The target was an acyl carrier protein from Microbispora.

Target sequence: MDVDALVERINDFIGRHAGHAPESIDTDIFEQGYVSSIFSVNILTWVEKTFGLEVLSEDLRIDNFRTVRSIADFIERKQAASATQ

Starting nanobody, numbered sequentially along the chain: QVQLVESGGGLVQAGGSLRLSCAASGYTSRIGAMGWYRQAPGKERELVAGISIIFDITYYADSVKGRFTISRDNAKNTVYLQMNSLKPEDTAVYYCAAVLYTPDAEEYWGQGTQVTVSS

Structure prediction before any mutation:
Amino acid sequence: MDVDALVERINDFIGRHAGHAPESIDTDIFEQGYVSSIFSVNILTWVEKTFGLEVLSEDLRIDNFRTVRSIADFIERKQAASATQ
Amino acid sequence: QVQLVESGGGLVQAGGSLRLSCAASGYTSRIGAMGWYRQAPGKERELVAGISIIFDITYYADSVKGRFTISRDNAKNTVYLQMNSLKPEDTAVYYCAAVLYTPDAEEYWGQGTQVTVSS
């Protein structure tokens, strides 16, 4: 899936929760209050289910999920890793 | 399979403080986040403060920033809400909630504890 399509889906998911999308894909969605810390669990489960990914304990770093860009990049990296298996 | 029990509510004068506790029991190993919601009569329930256990980050609603502090003890099964500089607008039933890090992201809720702030 291309990066623009990933960004659109991630913005839609966050926007449904927060009522509006972040100002940019580099906005820190937790520090700026777009997404509550409780919603962090919903982001992880949504990523796993929607993209068929396994989020490992070493992947549970806030930097992977801090922005729309980082979430998109994380999904791409995990999809690429799955494809080599 | 998670039970949440709130305590610490009550009647307090404006400017006062209260500390709420929420003890979790049952299948607590999968709790990924916990937080406090409140609901005043005629209002929608709102998230007041939260902790992501998986990322170790906190959230506060703008209306309580600087006055309320959420914390978790080393046991990981209890969260607290320290409420300082209370205002009549803080009057509500306060609910503890937990979200499991499971495929369904199951949510569990306590029964609520009343906080009443008199002017």

All structures and binding outcomes here were computed, and none was tested by experiment.

The first mutant, Tyr101→Val in the binder's CDR3, was predicted to bind about as strongly as its parent, the starting design. Tyrosine had lain against target Val41, Leu44, Thr45 and Glu48, hydrogen-bonding to the last. Valine only grazed this helix, and binder Phe55 lost contact with target Leu44. The contacts did not explain why so little was lost in predicted binding. The parent was kept.

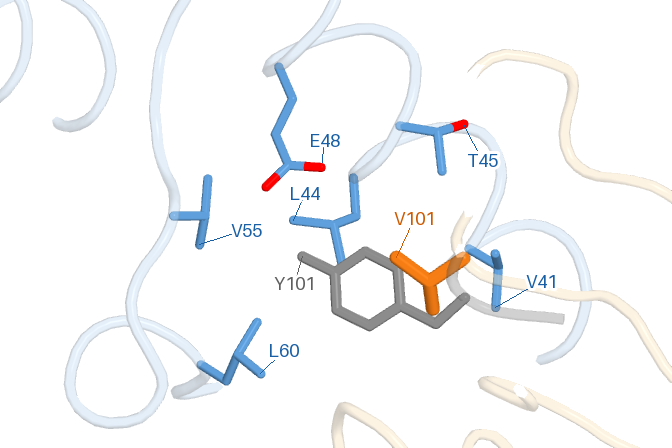
Tyr101→Val near target Val41, Leu44, Thr45 and Glu48, with the old side chain gray, the new one orange and target residues blue. Here and below, any dashes link polar atoms that lie close in one sampled model; some don't hold up in repeat predictions, and the text doesn't count them.

Once Gly35→Ile in CDR1 and Ile51→Tyr and Ile57→Ser in CDR2 were made, the predicted grip was far looser than the parent's. No reliable complex emerged. Binder Gly35 and Ile51 had skimmed target Ile38 and Ser37, respectively, while Ile57 had rested on target Phe30, Ser37 and Ile62. Crowding or lost hydrophobic packing could each have been responsible.

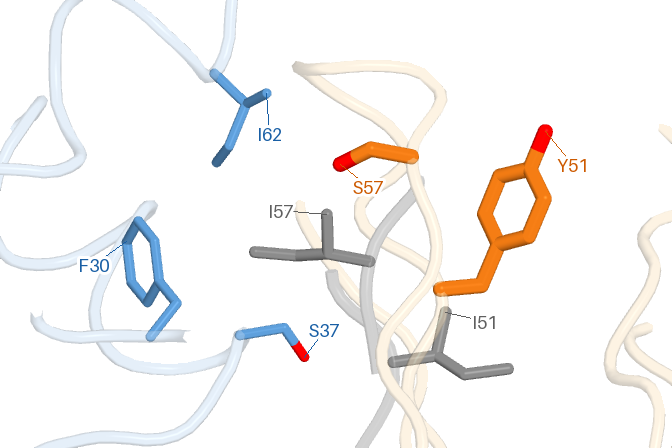
Ile57→Ser and Ile51→Tyr, with target Phe30, Ser37 and Ile62.

The mutant combining Gly35→Ala, Ile57→Leu and, in CDR3, Leu100→Trp was expected to bind less tightly than the parent. Alanine packed against target Ile38, and tryptophan, like leucine before it, only brushed target Val41. Leu57 kept target Phe30 and Ile62 but left Ser37, which also lost its hydrogen bond to the binder's Gly50 backbone. A disturbed fit around that serine may have outweighed the new packing.

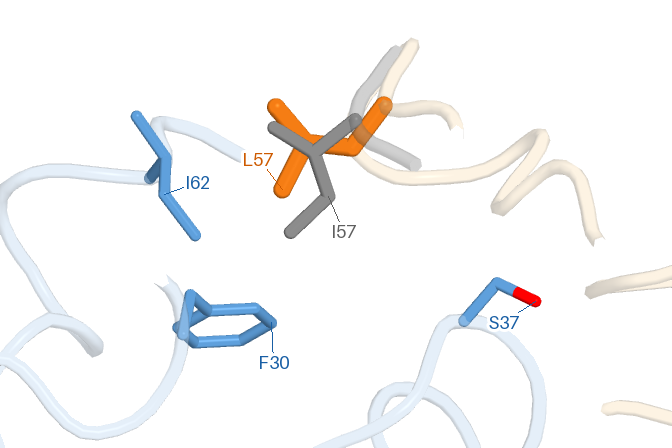
Ile57→Leu beside target Phe30, Ser37 and Ile62.

Pro103→Val, in CDR3, was classed as neutral for predicted affinity. Both side chains made only glancing contact with target Thr45 and Lys49, so the position seemed to contribute little. The parent stayed.

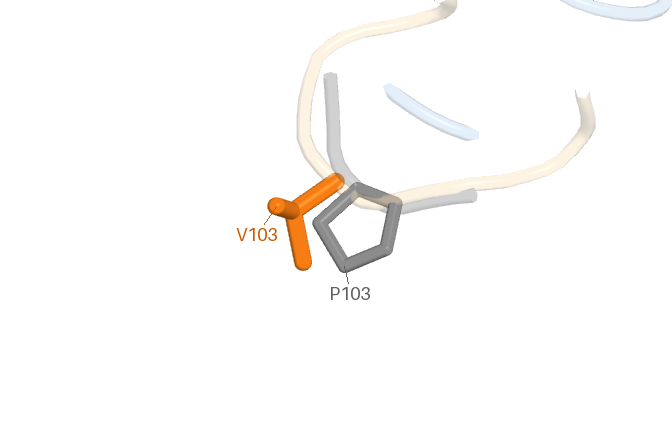
Pro103→Val, with no target residue close enough to be drawn.

Gly32→Phe in CDR1, with Tyr101→Leu and Asp104→Glu in CDR3, was evaluated next, and the prediction was strongly unfavorable. Binder Gly32 had just reached target Val41, and Asp104 target Lys49; the mutant could not be placed with confidence. Since position 101 had tolerated valine, a bulky ring replacing glycine was a plausible but unproven culprit.

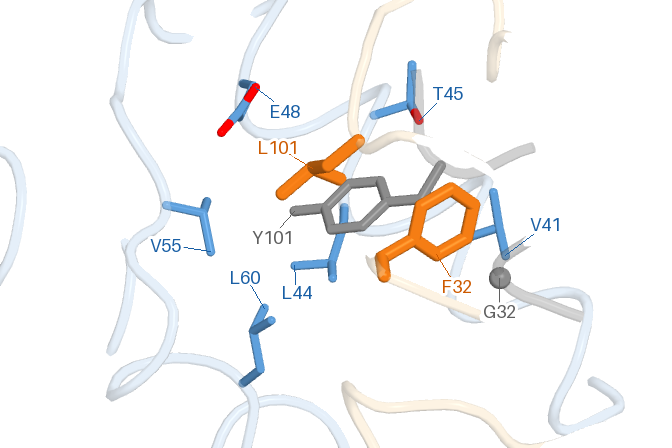
Tyr101→Leu and Gly32→Phe near target Val41, Leu44, Thr45 and Glu48.

The CDR2 mutant Gly50→Gln, Ile57→Val and Tyr59→Met was computed to bind much less strongly than the parent. The original residues had surrounded one stretch of the target: Gly50 hydrogen-bonded through its backbone to Ser37, Ile57 touched that serine, and Tyr59 leaned on Ser36. No dependable binding mode remained, and the blame could not be divided.

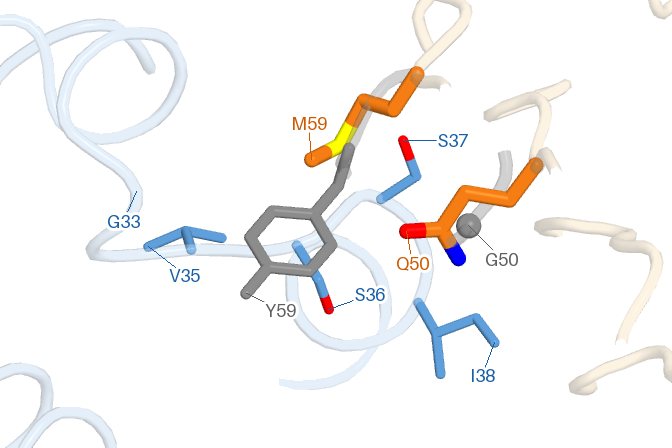
Tyr59→Met and Gly50→Gln around target Ser36, Ser37 and Ile38.

With Ser52→Lys in CDR2, the modelled hold on the target was far weaker. The binder's serine had nestled against target Ser37 and hydrogen-bonded to Ser40. The lysine mutant yielded no trustworthy complex, suggesting that a long, charged side chain did not fit this close polar contact.

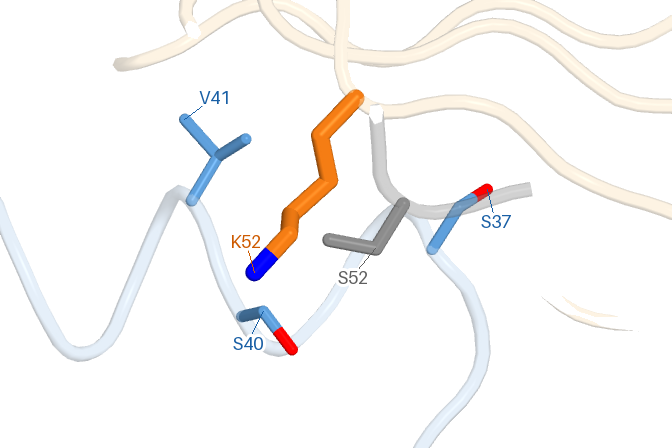
Ser52→Lys facing target Ser37, Ser40 and Val41.

Another CDR2 mutant, Gly50→Trp, Ile51→Leu and Tyr59→Val, was expected to bind less tightly than the parent. These binder positions had faced target Ser36 and Ser37, and the mutant's placement was too uncertain to read new contacts. Tryptophan may have obstructed the close approach that glycine allowed, although the other edits could have contributed.

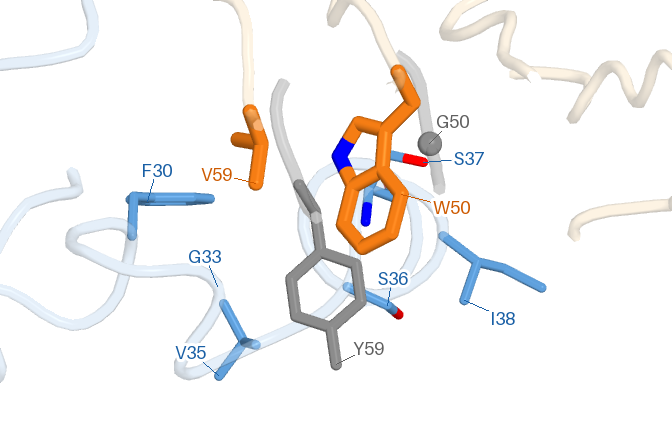
Gly50→Trp and Tyr59→Val near target Ser36, Ser37 and Ile38.

Gly35→Tyr on its own was classed as sharply reducing predicted affinity. Glycine had sat just within reach of target Ile38, and tyrosine left no credible bound arrangement. Alanine had already been large enough to pack there, so an aromatic ring probably overfilled the space.

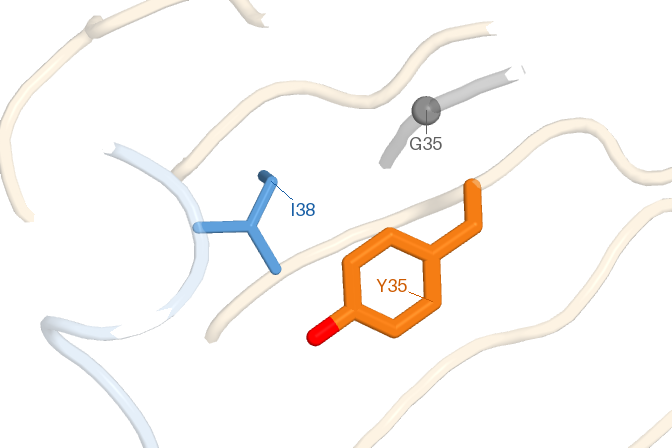
Gly35→Tyr next to target Ile38.

For Ala105→Ser in CDR3, the computed verdict was neutral. The binder traded packing against target Thr45 for a hydrogen bond to it. Threonine offers both a methyl and a hydroxyl group, which may explain why either small partner served. The starting design remained the parent.

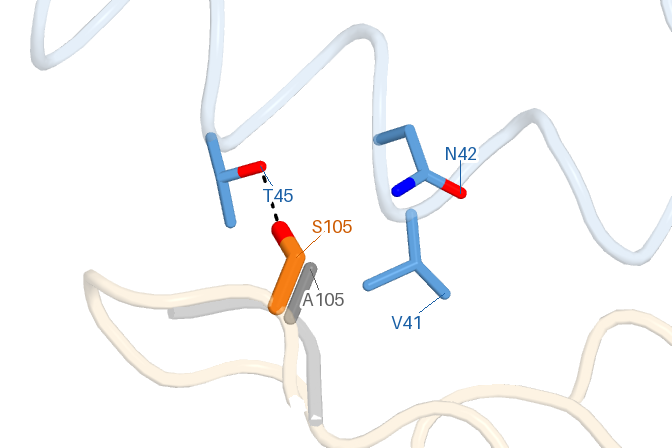
Ala105→Ser near target Val41, Asn42 and Thr45.

The CDR2 mutant Ile54→Phe was predicted to bind more strongly than the parent. Isoleucine had packed on target Val41 and Leu44; phenylalanine gave up Val41, kept Leu44 and reached Leu60 in a target loop. Bridging these leucines plausibly buried more nonpolar surface. This mutant became the parent.

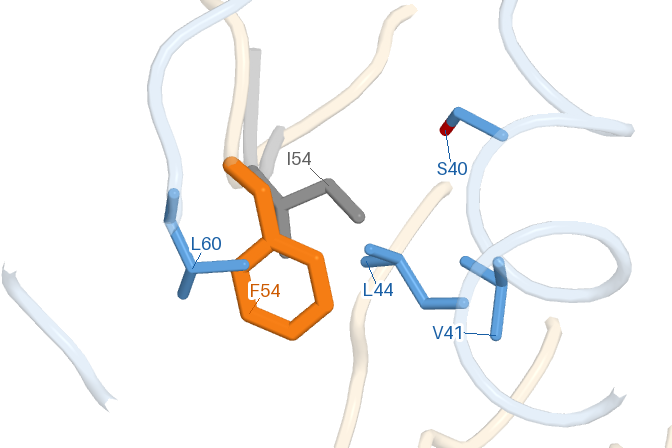
Ile54→Phe among target Ser40, Val41, Leu44 and Leu60.

Once Ser52→Asn was made, the binder was predicted to grip more loosely than this new parent. Asparagine preserved the packing on target Ser37 and the hydrogen bond to Ser40, and the backbone of binder Thr102 gained a hydrogen bond to target Thr45. However, binder Ile57 slipped off target Ser37. As with lysine, extra bulk may have spoiled a snug fit.

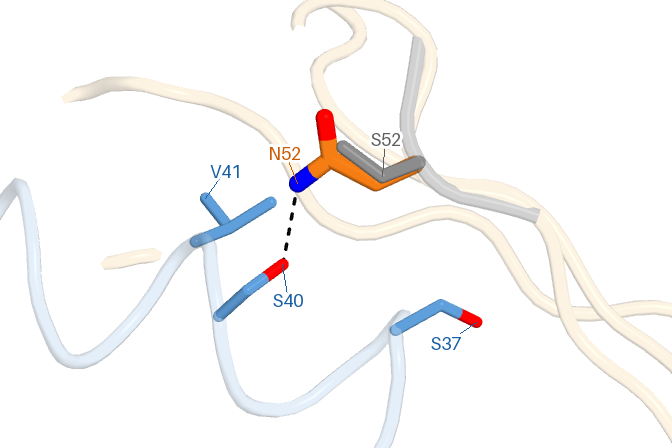
Ser52→Asn facing target Ser37, Ser40 and Val41.

Phe55→Leu and Tyr59→Ser in CDR2, with Glu106→Asp in CDR3, gave a mutant expected to bind more tightly than the parent. Leu55 retained target Ser40, Leu60, Arg61 and Phe65 but released Leu44 and Ile62. Ser59 still packed on target Ser36 and Ser37 and added hydrogen bonds to Ser37, including its backbone. Neither acidic residue at 106 made lasting contact.

Elsewhere, framework Tyr37 packed on target Ile38 while framework Leu47 left it, and binder Ala105 met target Asn42. The new hydrogen bonds offered an attractive explanation, but no edit was tested alone. All three passed into the next parent.

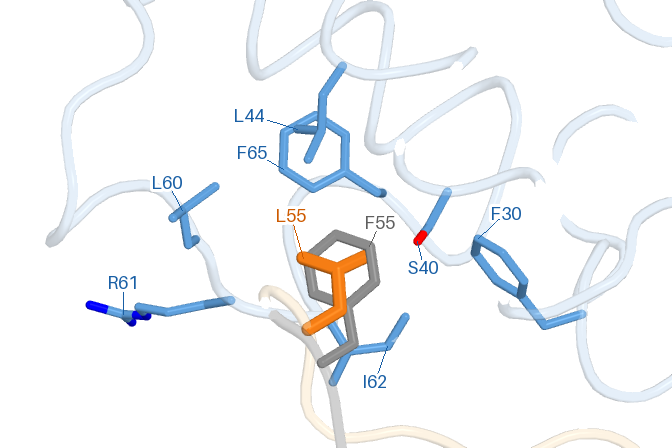
Phe55→Leu near target Ser40, Leu44, Leu60, Arg61, Ile62 and Phe65.

Gly50→Val was classed as greatly lowering predicted affinity. Glycine's backbone had hydrogen-bonded to target Ser37, whereas the valine mutant found no convincing position on the target. This single edit supported what the glutamine and tryptophan mutants had suggested: there was probably little room for a side chain here.

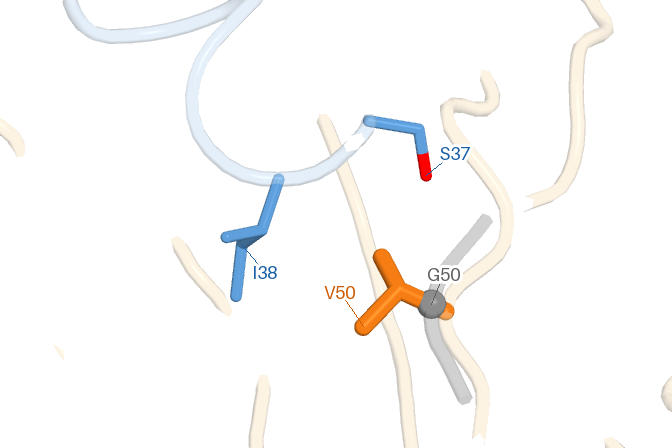
Gly50→Val beside target Ser37 and Ile38.

Asp104→Pro was assessed, and the prediction was neutral. In this parent, the binder's aspartate formed a salt bridge with target Lys49. Proline made no persistent contact, while binder Leu55 picked up target Phe30. Either that packing compensated or the salt bridge was worth little, as is common at interface edges. The edit was not retained.

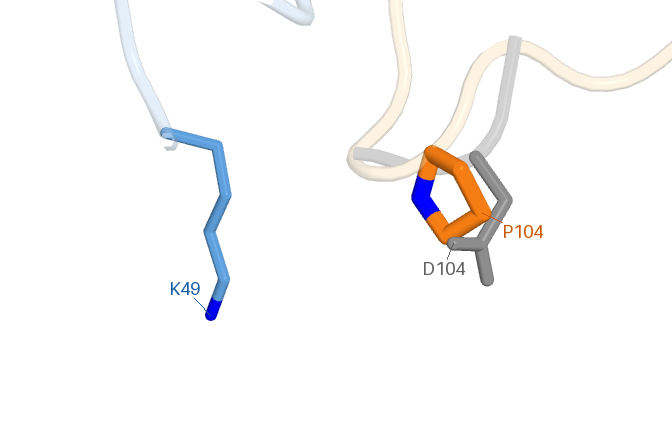
Asp104→Pro near target Lys49.

The mutant with the reversion Phe54→Ile was predicted to bind more strongly than the parent. Isoleucine exchanged target Leu60 for Val41 and kept Leu44, while binder Asp104 lost its salt bridge to target Lys49 and Ala105 left target Asn42. These contacts did not readily explain the gain. Because the opposite edit had helped earlier, the preference presumably depended on the intervening changes, perhaps the neighboring Leu55. This mutant became the parent.

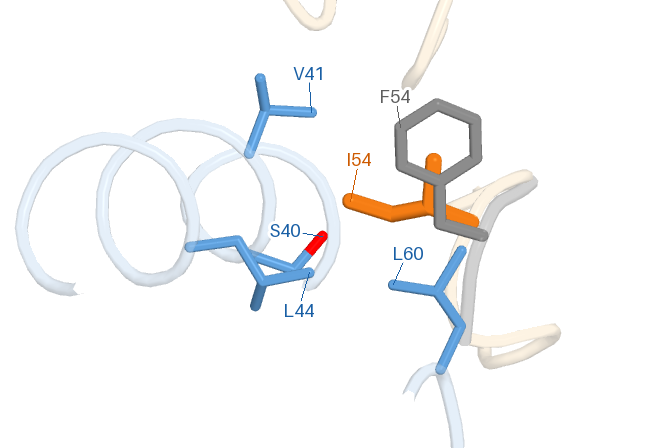
Phe54→Ile among target Ser40, Val41, Leu44 and Leu60.

After Ile54→Trp, Leu55→Ser and Leu100→Phe, the modelled grip was much looser than the parent's. Trp54 hydrogen-bonded to target Ser40 and spread over Leu44, Leu60, Arg61, Ile62 and Phe65, largely taking over Leu55's site. Ser55 merely grazed target Ile62, and position 100 still only brushed target Val41.

Binder Asp104 and Ala105 regained target Lys49 and Asn42, but binder Ser52 lost both target Ser37 and Ser40. Extensive packing by one large ring apparently could not make up for the disruption around it, although the edits were not separated.

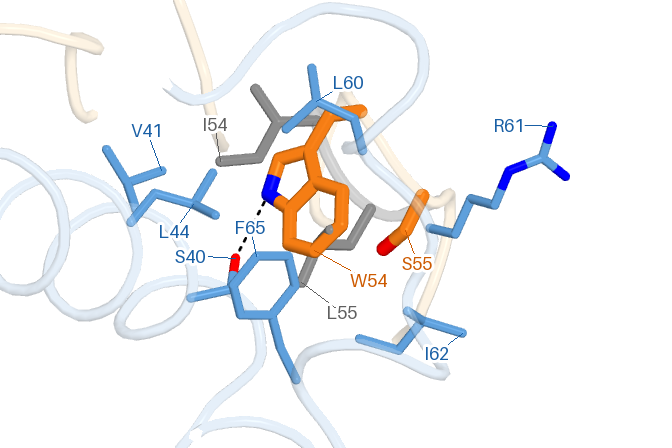
Ile54→Trp and Leu55→Ser against target Ser40, Leu44, Leu60, Arg61, Ile62 and Phe65.

The Tyr101→Phe mutant was expected to bind about as well as the parent. The ring still covered target Val41, Leu44, Thr45 and Glu48, losing only the hydrogen bond to Glu48. Like the valine mutant, it suggested that this bond was dispensable. The parent kept its tyrosine.

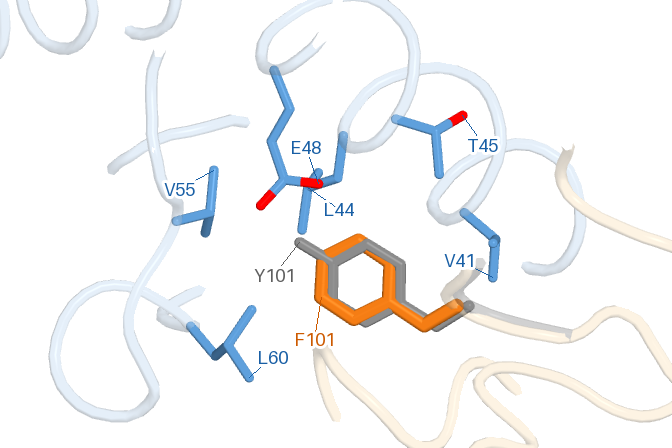
Tyr101→Phe along target Val41, Leu44, Thr45 and Glu48.

The best design overall differed from the start by Phe55→Leu, Tyr59→Ser and Glu106→Asp, position 54 having returned to isoleucine. It was predicted to bind far better than the starting nanobody, with a confidently modelled interface.

Final sequence: QVQLVESGGGLVQAGGSLRLSCAASGYTSRIGAMGWYRQAPGKERELVAGISIILDITSYADSVKGRFTISRDNAKNTVYLQMNSLKPEDTAVYYCAAVLYTPDADEYWGQGTQVTVSS

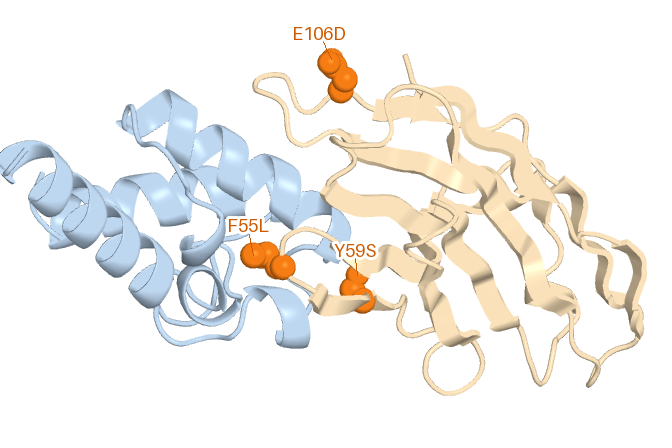
The final complex, with the target pale blue, the binder pale orange and side chains that differ from the start as orange spheres.

The predictions favored a binder whose CDR2 fitted closely around target Ser37 and Ser40. That meant glycine at binder position 50 and serine at 52, with Ser59 adding hydrogen bonds in the best combination. Around this polar center, they favored moderate hydrophobic side chains: binder Ile54 on target Val41 and Leu44, Leu55 on Leu60, Arg61 and Phe65, and Ile57 on Phe30 and Ile62. Binder Ala33, Tyr37 and Val99 enclosed target Ile38.

CDR3 was more forgiving, with binder positions 101 and 103 to 105 each accepting substitutions, and neither the hydrogen bond to target Glu48 nor the salt bridge to Lys49 appearing necessary. The changes to avoid, by these predictions, were added bulk at binder positions 35, 50 and 52, and combinations that gained packing elsewhere while loosening the fit around the target's serines.